Designing a nanobody against RaiA

The target is ribosome-associated translation inhibitor RaiA from Sphingobacteriales bacterium UPWRP_1: MKITIQSVQFTAAQPLLDFVERKVSKLGLYFDRITDAEVYLTLDNKSSHIKDKVAKIKLNLPGEQMIATETNKVFEEAVDAAVESLKKQIERYKDKIRQQ

The starting nanobody, numbered sequentially along its chain, is: QVQLVESGGGSVQAGGSLRLSCAASGQISGIQFMGWFRQAPGKEREGVAALFLADGSFYYADSVKGRFTVSLDNAKNTVYLQMNSLKPEDTALYYCAALVLLSEIPNKVTYEFYWGQGTQVTVSA

Co-folded model of the target and the binder:
Amino acid sequence: MKITIQSVQFTAAQPLLDFVERKVSKLGLYFDRITDAEVYLTLDNKSSHIKDKVAKIKLNLPGEQMIATETNKVFEEAVDAAVESLKKQIERYKDKIRQQ
Amino acid sequence: QVQLVESGGGSVQAGGSLRLSCAASGQISGIQFMGWFRQAPGKEREGVAALFLADGSFYYADSVKGRFTVSLDNAKNTVYLQMNSLKPEDTALYYCAALVLLSEIPNKVTYEFYWGQGTQVTVSA
Repeated sequence: MKITIQSVQFTAAQPLLDFVERKVSKLGLYFDRITDAEVYLTLDNKSSHIKDKVAKIKLNLPGEQMIATETNKVFEEAVDAAVESLKKQIERYKDKIRQQ
Repeated sequence: QVQLVESGGGSVQAGGSLRLSCAASGQISGIQFMGWFRQAPGKEREGVAALFLADGSFYYADSVKGRFTVSLDNAKNTVYLQMNSLKPEDTALYYCAALVLLSEIPNKVTYEFYWGQGTQVTVSA
């Protein structure tokens, strides 16, 4: 599994990068069919809302893709929410494969 | 480039113990975590246990909690998996894995998993 973390138009601090890396690599421990994980951390410049930290996590699998996008006041909470969404998608995928 | 060499696999009766070792060599300064995966015949590979080097935190699969312990000898760059109270369902090929930092670009960081060759663990009923 390859993990890419990209911060768009800002520089992510090392503690944020370590947090994201840990959360995403745990998905790989949870589900080994992930070939690539792409994380995009962006600021929503078109919104004046307090919740303007966007985390998008894209997981690539053989023949399939899973995406979660979450917005929060801090990136860590957006990343946590995105990871929880992906865990649910992984469970549905696992259930689908088990019935086949 | 990181090379991982596993050792310590073998056969044991149920209830027994084994200790696996994984020595890392090469460009080891980029390693972010080290851990263990396993694959039983006809099953998907699953994560077993890992140590995250940045904060010293651990991961354990629910099926091994309380029975398996991962540890690091930092001087030897070697991670261990102590496996106690082994069950027949623990029979698998055990892989060492390391997550390594590849990218040097400030706004884009890339990591990649490196894998060992695997060591067989067989638990007889």

All structures and binding effects here are computed rather than measured, and they may be mistaken.

1. The starting nanobody is the first working design, and its CDR2 residue F52 rests against the target's helical residues R22 and K26. What follows from changing F to N at position 52? Result: Predicted affinity falls, so F52 stays. The variant cannot be placed reliably on the target. A small polar amide probably cannot replace the ring's broad contact with the arginine and lysine carbon chains.

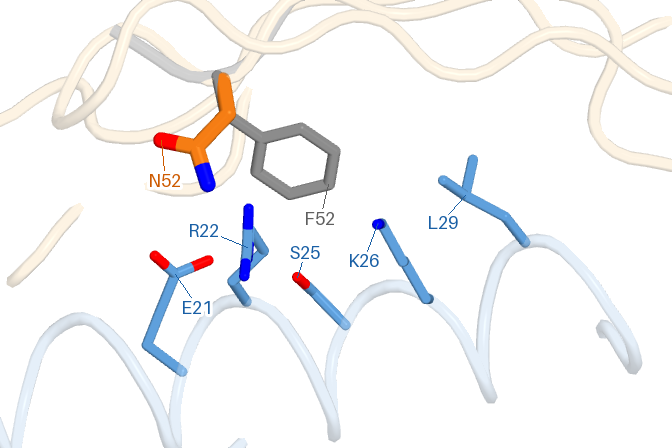
F to N at position 52 is overlaid on the earlier pose near target R22 and K26, with the old side chain gray, the new one orange and target residues blue. Each close-up shows one of several predicted models, with close polar atoms joined by dashes; the discussion ignores those that don't recur across predictions.

2. D55 in CDR2 forms a salt bridge with target R22. How does D to T at position 55 fare? Result: The variant scores below the working design and is dropped. Its placement is uncertain. Threonine both removes the charge and adds a branch near the backbone, and either could contribute.

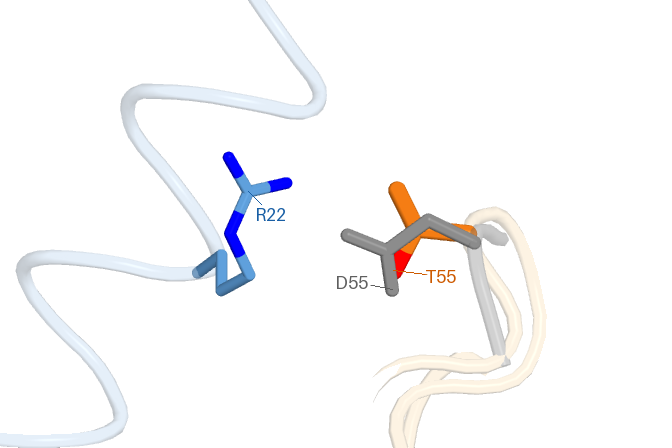
D to T at position 55 is shown with target R22.

3. N107 in CDR3 makes a backbone hydrogen bond with target S7 and also hydrogen-bonds to target T11. What does N to S at position 107 do? Result: The modelled interface deteriorates, and N107 is kept. No dependable binding arrangement emerges. Serine may be too short to reach T11 while the backbone pairs with S7.

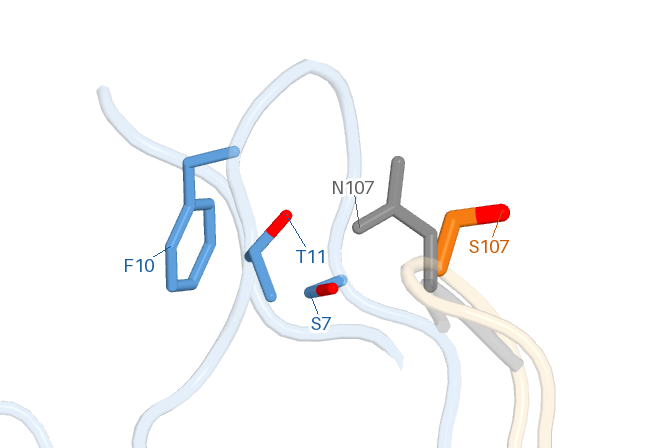
N to S at position 107 is shown with target S7, F10 and T11.

4. K108 in CDR3 lies against T4 on a target strand. What is the effect of K to R at position 108? Result: Predicted affinity holds about steady, and the working design stands. Arginine also touches T4, which suggests that either long side chain can cover it.

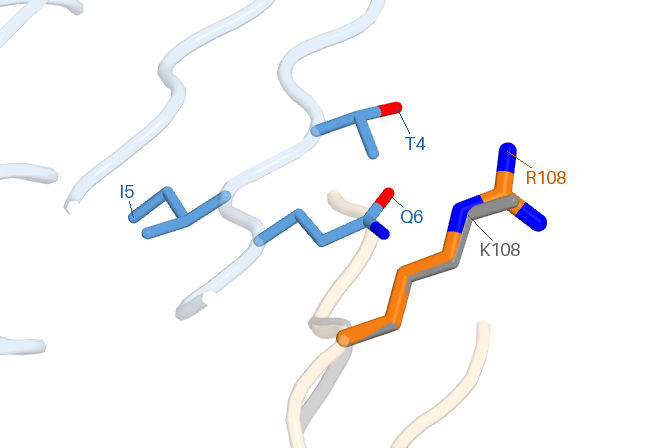
K to R at position 108 is shown with target T4, I5 and Q6.

5. The nanobody's F52 leans on target R22 and K26. What happens with F to W at position 52? Result: Predicted affinity rises sharply, and this variant becomes the working design. W52 keeps the contact with R22 and adds a hydrogen bond to target E21. Tryptophan probably suits this helix because it combines a broad aromatic face with a ring NH that can donate to glutamate.

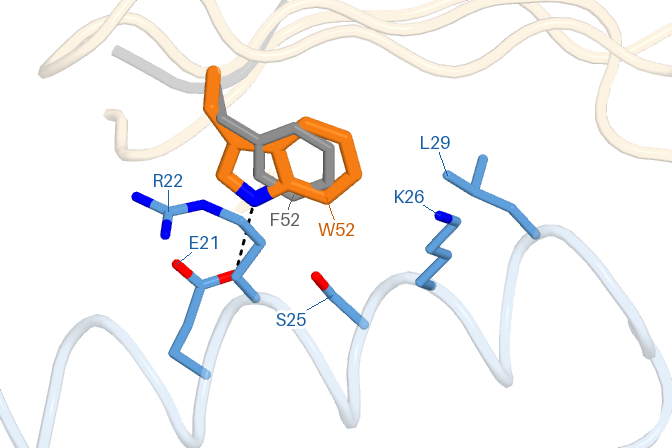
F to W at position 52 is shown with target E21, R22, S25, K26 and L29.

6. In the nanobody, S57 grazes target R22, T110 touches target K2, and Y111 pairs its backbone with target I3 while contacting I3 and E21. How do S to N at position 57, T to Y at position 110 and Y to R at position 111 fare together? Result: The variant scores far below the working design and is discarded. It has no reliable position on the target. Putting a charge beside hydrophobic I3 is a plausible cause, but the changes cannot be separated.

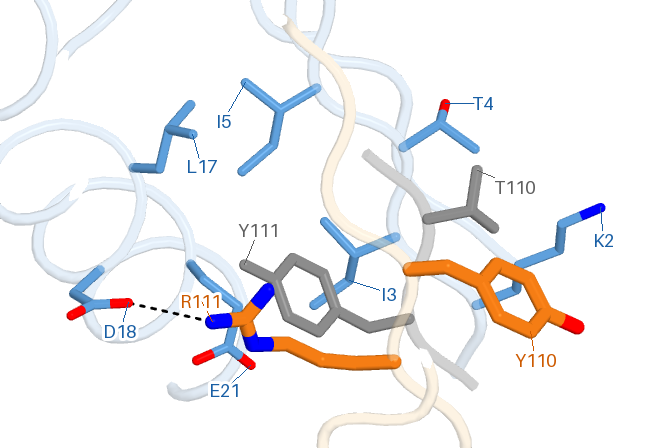
Y to R at position 111 and T to Y at position 110 are shown with target K2, I3, I5 and E21.

7. T110 in CDR3 sits against target K2. What comes of T to V at position 110? Result: The modelled interface is about as good as before, and T110 stays. Valine keeps the K2 contact, though the nanobody's A50 loses touch with target L29. The two side chains share a branched shape, so the hydroxyl appears dispensable.

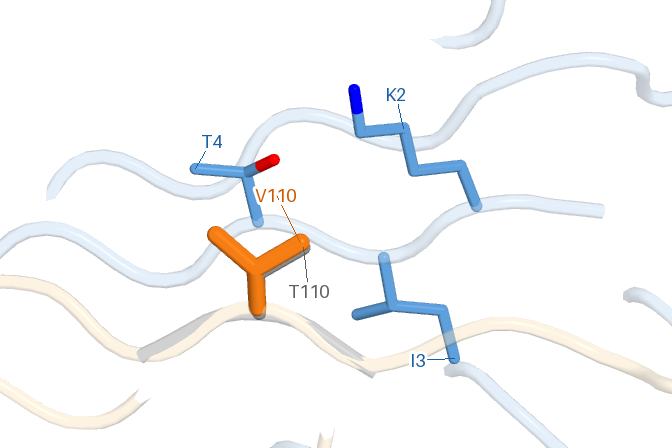
T to V at position 110 is shown with target K2, I3 and T4.

8. The nanobody's W52 engages target E21 and R22, Y59 touches target L29, and N107 hydrogen-bonds to target S7 and T11. What follows from W to Y at position 52, Y to R at position 59 and N to G at position 107? Result: Predicted affinity falls steeply, and none of the changes is kept. The variant's placement is unresolved. Separate parts of the interface are altered at once, so this comparison cannot assign the loss to any one.

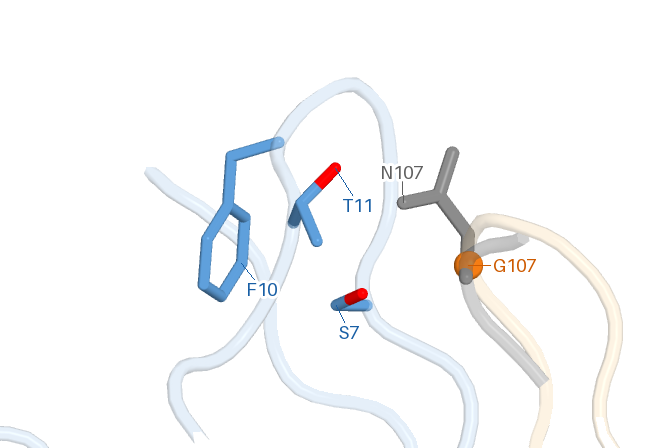
N to G at position 107 is shown with target S7, F10 and T11.

9. The nanobody's D55 still pairs its charge with target R22. How does D to N at position 55 compare? Result: It scores below the working design, which keeps D55. Asparagine only brushes R22, while framework F37 gains contact with target G28. The lost salt bridge may explain the decline in this particular design.

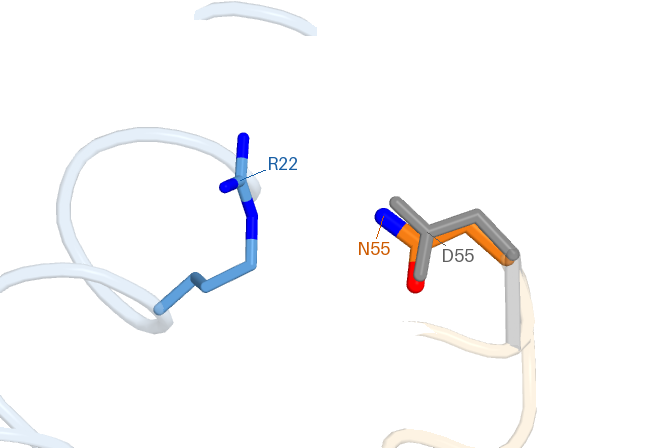
D to N at position 55 is shown with target R22.

10. Y59 in CDR2 rests on target L29. What does Y to R at position 59 do alone? Result: The modelled interface deteriorates badly, so Y59 remains. No trustworthy arrangement is found. Arginine is probably a poor partner for leucine and may be repelled by nearby target R22 and K26. This change could by itself account for the loss in variant 8.

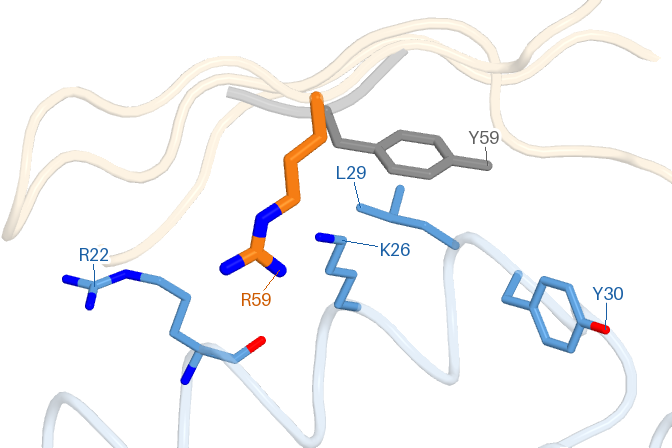
Y to R at position 59 is overlaid on the earlier pose near target R22, K26, L29 and Y30.

11. E104 in CDR3 only skims target Q14 and L17. What is the effect of E to Y at position 104? Result: Predicted affinity barely moves, and the change is left out. Tyrosine settles against L17, while framework E44 loses its close packing with target R33. Extra hydrophobic contact here seems to bring no net benefit.

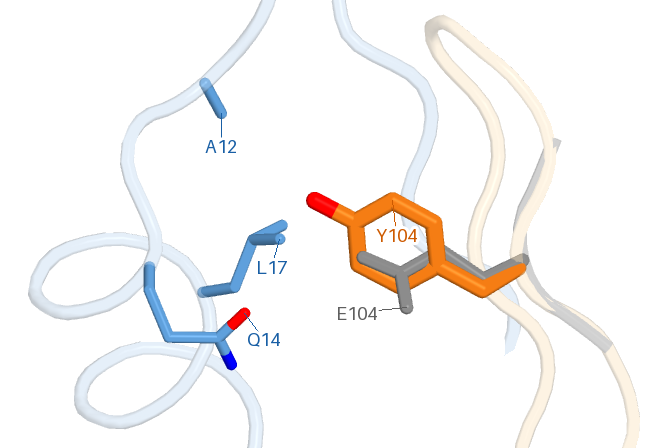
E to Y at position 104 is shown with target A12, Q14 and L17.

12. E112 in CDR3 has only a glancing contact with target M1. What happens with E to D at position 112? Result: The modelled interface improves, and D112 joins W52 in the working design. Aspartate lies against target K2, and framework F37 gains contact with target D32, although the nanobody's F113 loses its backbone hydrogen bond to M1. The shorter acid may fit better beside the positive lysine, though no salt bridge is seen.

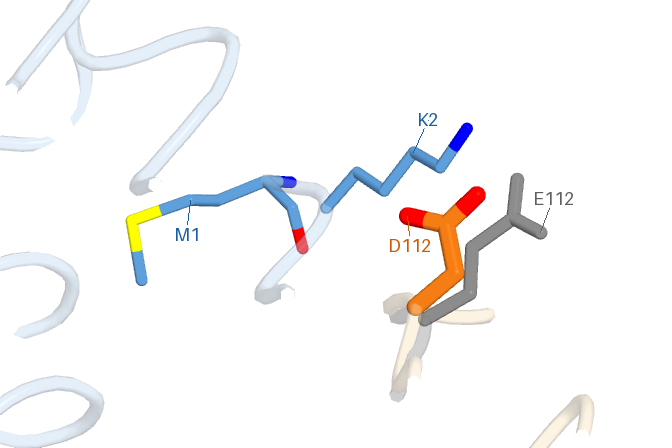
E to D at position 112 is shown with target M1 and K2.

13. In this working design, D55 retains its salt bridge to target R22. What comes of D to Q at position 55? Result: The two designs score about level, and D55 stays. Glutamine only grazes target D18 and R22. The nanobody's W52 gains a hydrogen bond to target S25, its F33 shifts from S25 to L29, and its F37 from D32 to G28. These adjustments may offset the missing charge pair.

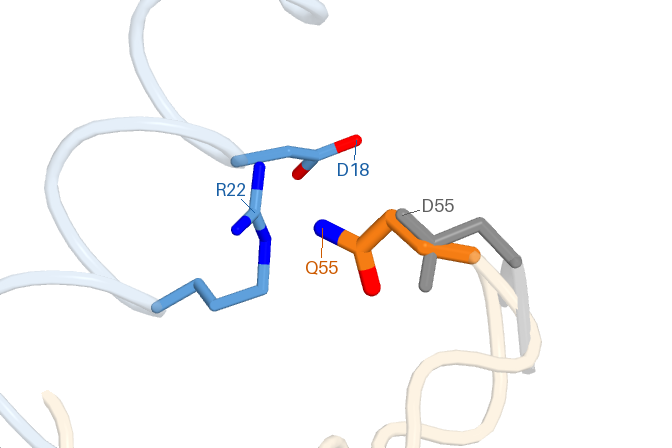
D to Q at position 55 is shown with target D18 and R22.

14. The nanobody's W52 hydrogen-bonds to target E21 and covers R22, S25 and K26; S57 skims R22; and L99 in CDR3 contacts target I3 and E21. How do W to F at position 52, S to E at position 57 and L to A at position 99 fare together? Result: Predicted affinity falls a long way, and the variant is set aside. F52 covers the same residues without the hydrogen bond, E57 meets R22, and A99 loses I3 and hardly reaches E21 or S25. The nanobody's D112 also leaves target K2. Variant 5 suggests that giving up tryptophan costs something, and the smaller residue at 99 may add to it.

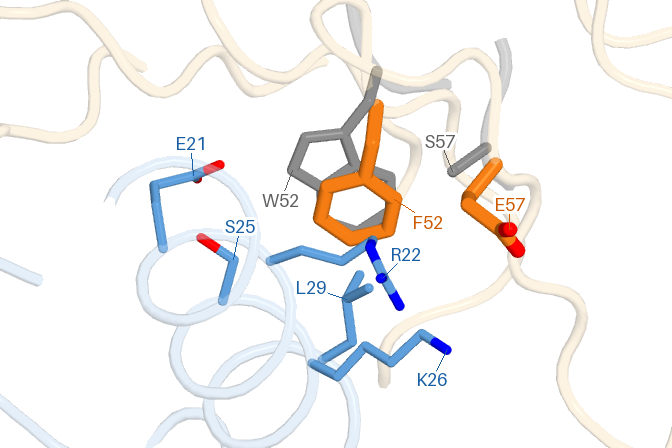
W to F at position 52 and S to E at position 57 are shown with target E21, R22, S25 and K26.

15. The nanobody's D55 bridges to target R22. With D112 now present, what does D to N at position 55 do? Result: Predicted affinity is essentially unchanged, and the working design stands. Asparagine again only brushes R22, and framework F37 loses target D32. The contrast with variant 9 suggests that the bridge's value depends on the rest of the design, though the contacts do not show why.

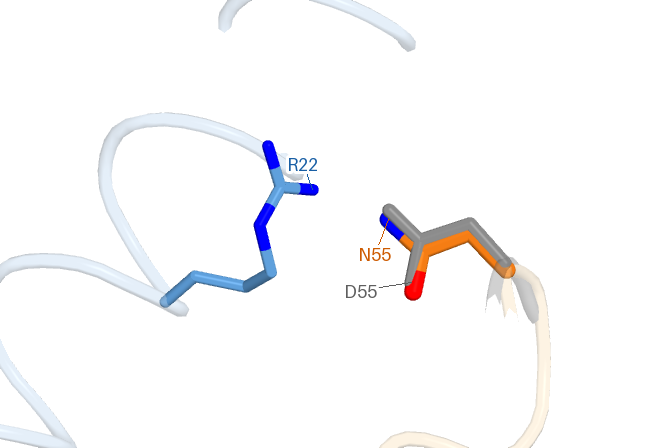
D to N at position 55 is shown with target R22.

16. A54 in CDR2 has no consistent contact with the target. What follows from A to S at position 54? Result: The variant scores roughly even with the working design and is not adopted. Serine lightly touches target D18 and R22, while the nanobody's W52 gains a hydrogen bond to target S25 and its Y59 reaches target K26. Position 54 probably lies too near the edge for this small change to matter alone.

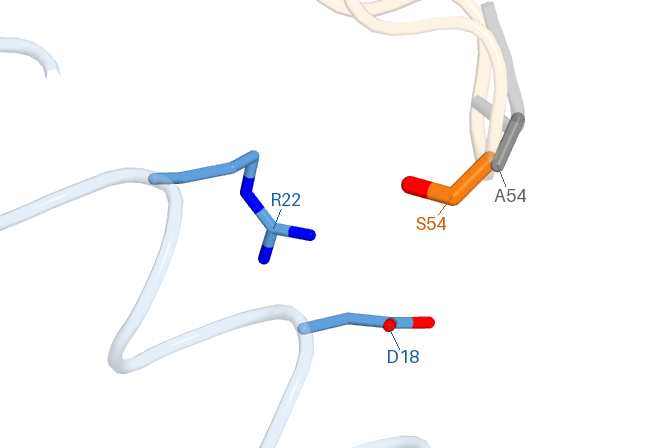
A to S at position 54 is shown with target D18 and R22.

17. The nanobody's A54 makes no lasting contact, D55 bridges to target R22, and F113 in CDR3 lies against target M1. What happens with A to S at position 54, D to N at position 55 and F to M at position 113? Result: The modelled interface improves greatly, and all these changes enter the working design. S54 has no lasting contact, N55 rests against R22, and M113 touches M1. Since the first two changes each do little alone, the gain may come from flexible methionine fitting M1 or from the combination. The contacts do not settle which.

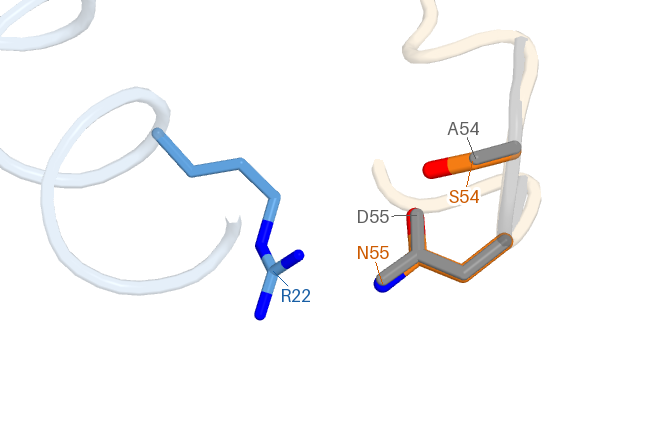
D to N at position 55 and A to S at position 54 are shown with target R22.

18. The nanobody's K108 still touches target T4. How does K to M at position 108 compare? Result: Predicted affinity stays much the same, and K108 is retained. Methionine keeps the T4 contact. Together with variant 4, this suggests that a long side chain suffices without a positive charge.

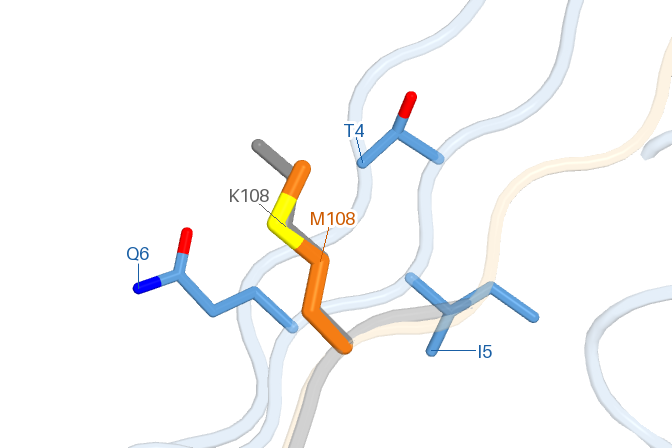
K to M at position 108 is shown with target T4, I5 and Q6.

19. The nanobody's L99 sits against I3 on the target's strand and E21 on its helix. What is the effect of L to G at position 99? Result: The variant scores far below the working design, so L99 stays. Its position on the target is uncertain. Glycine probably leaves a gap between strand and helix and may also loosen CDR3.

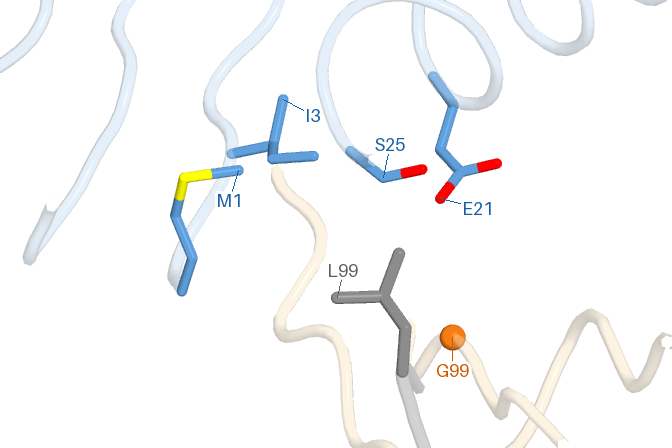
L to G at position 99 is shown with target M1, I3, E21 and S25.

The best design overall is variant 17, which carries W52, S54, N55, D112 and M113. It has a confidently modelled interface and scores far above the starting nanobody.

Its sequence is: QVQLVESGGGSVQAGGSLRLSCAASGQISGIQFMGWFRQAPGKEREGVAALWLSNGSFYYADSVKGRFTVSLDNAKNTVYLQMNSLKPEDTALYYCAALVLLSEIPNKVTYDMYWGQGTQVTVSA

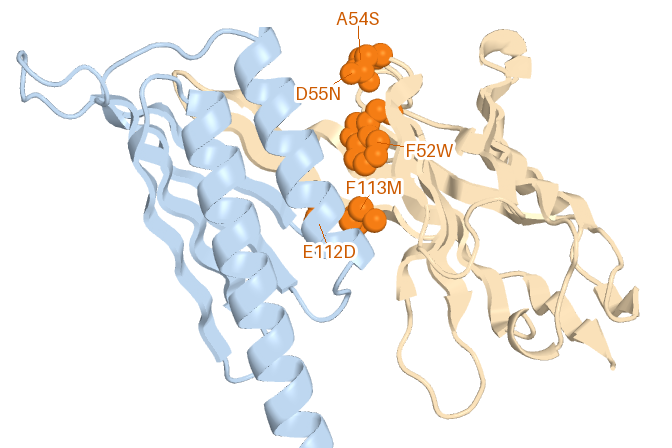
The whole final complex is shown with the target pale blue, the nanobody pale orange and the side chains that differ from the start as orange spheres.

Along the target's first strand, the predictions favor a CDR3 that pairs backbone to backbone, with nanobody N107, V109 and Y111 meeting target S7, I5 and I3. They favor asparagine at 107, which also reaches target T11, leucine at 99 against target I3 and E21, and aspartate at 112 beside target K2. Y111 covers target I3 and I5, and M113 meets target M1, although neither is tested alone.

On the target's helix, the predictions favor tryptophan at nanobody position 52, bonding to E21 and spreading over R22, S25, K26 and L29. They also favor keeping Y59, which joins the nanobody's F37 and A50 around target L29. Framework E44 and R45 form salt bridges with target R33 and D32, while the bridge from position 55 to target R22 is dispensable in the later designs.

Nanobody positions 54, 104, 108 and 110 tolerate the changes tried. The predictions favor avoiding a small polar residue at 52, threonine at 55, arginine at 59, serine at 107 and glycine at 99.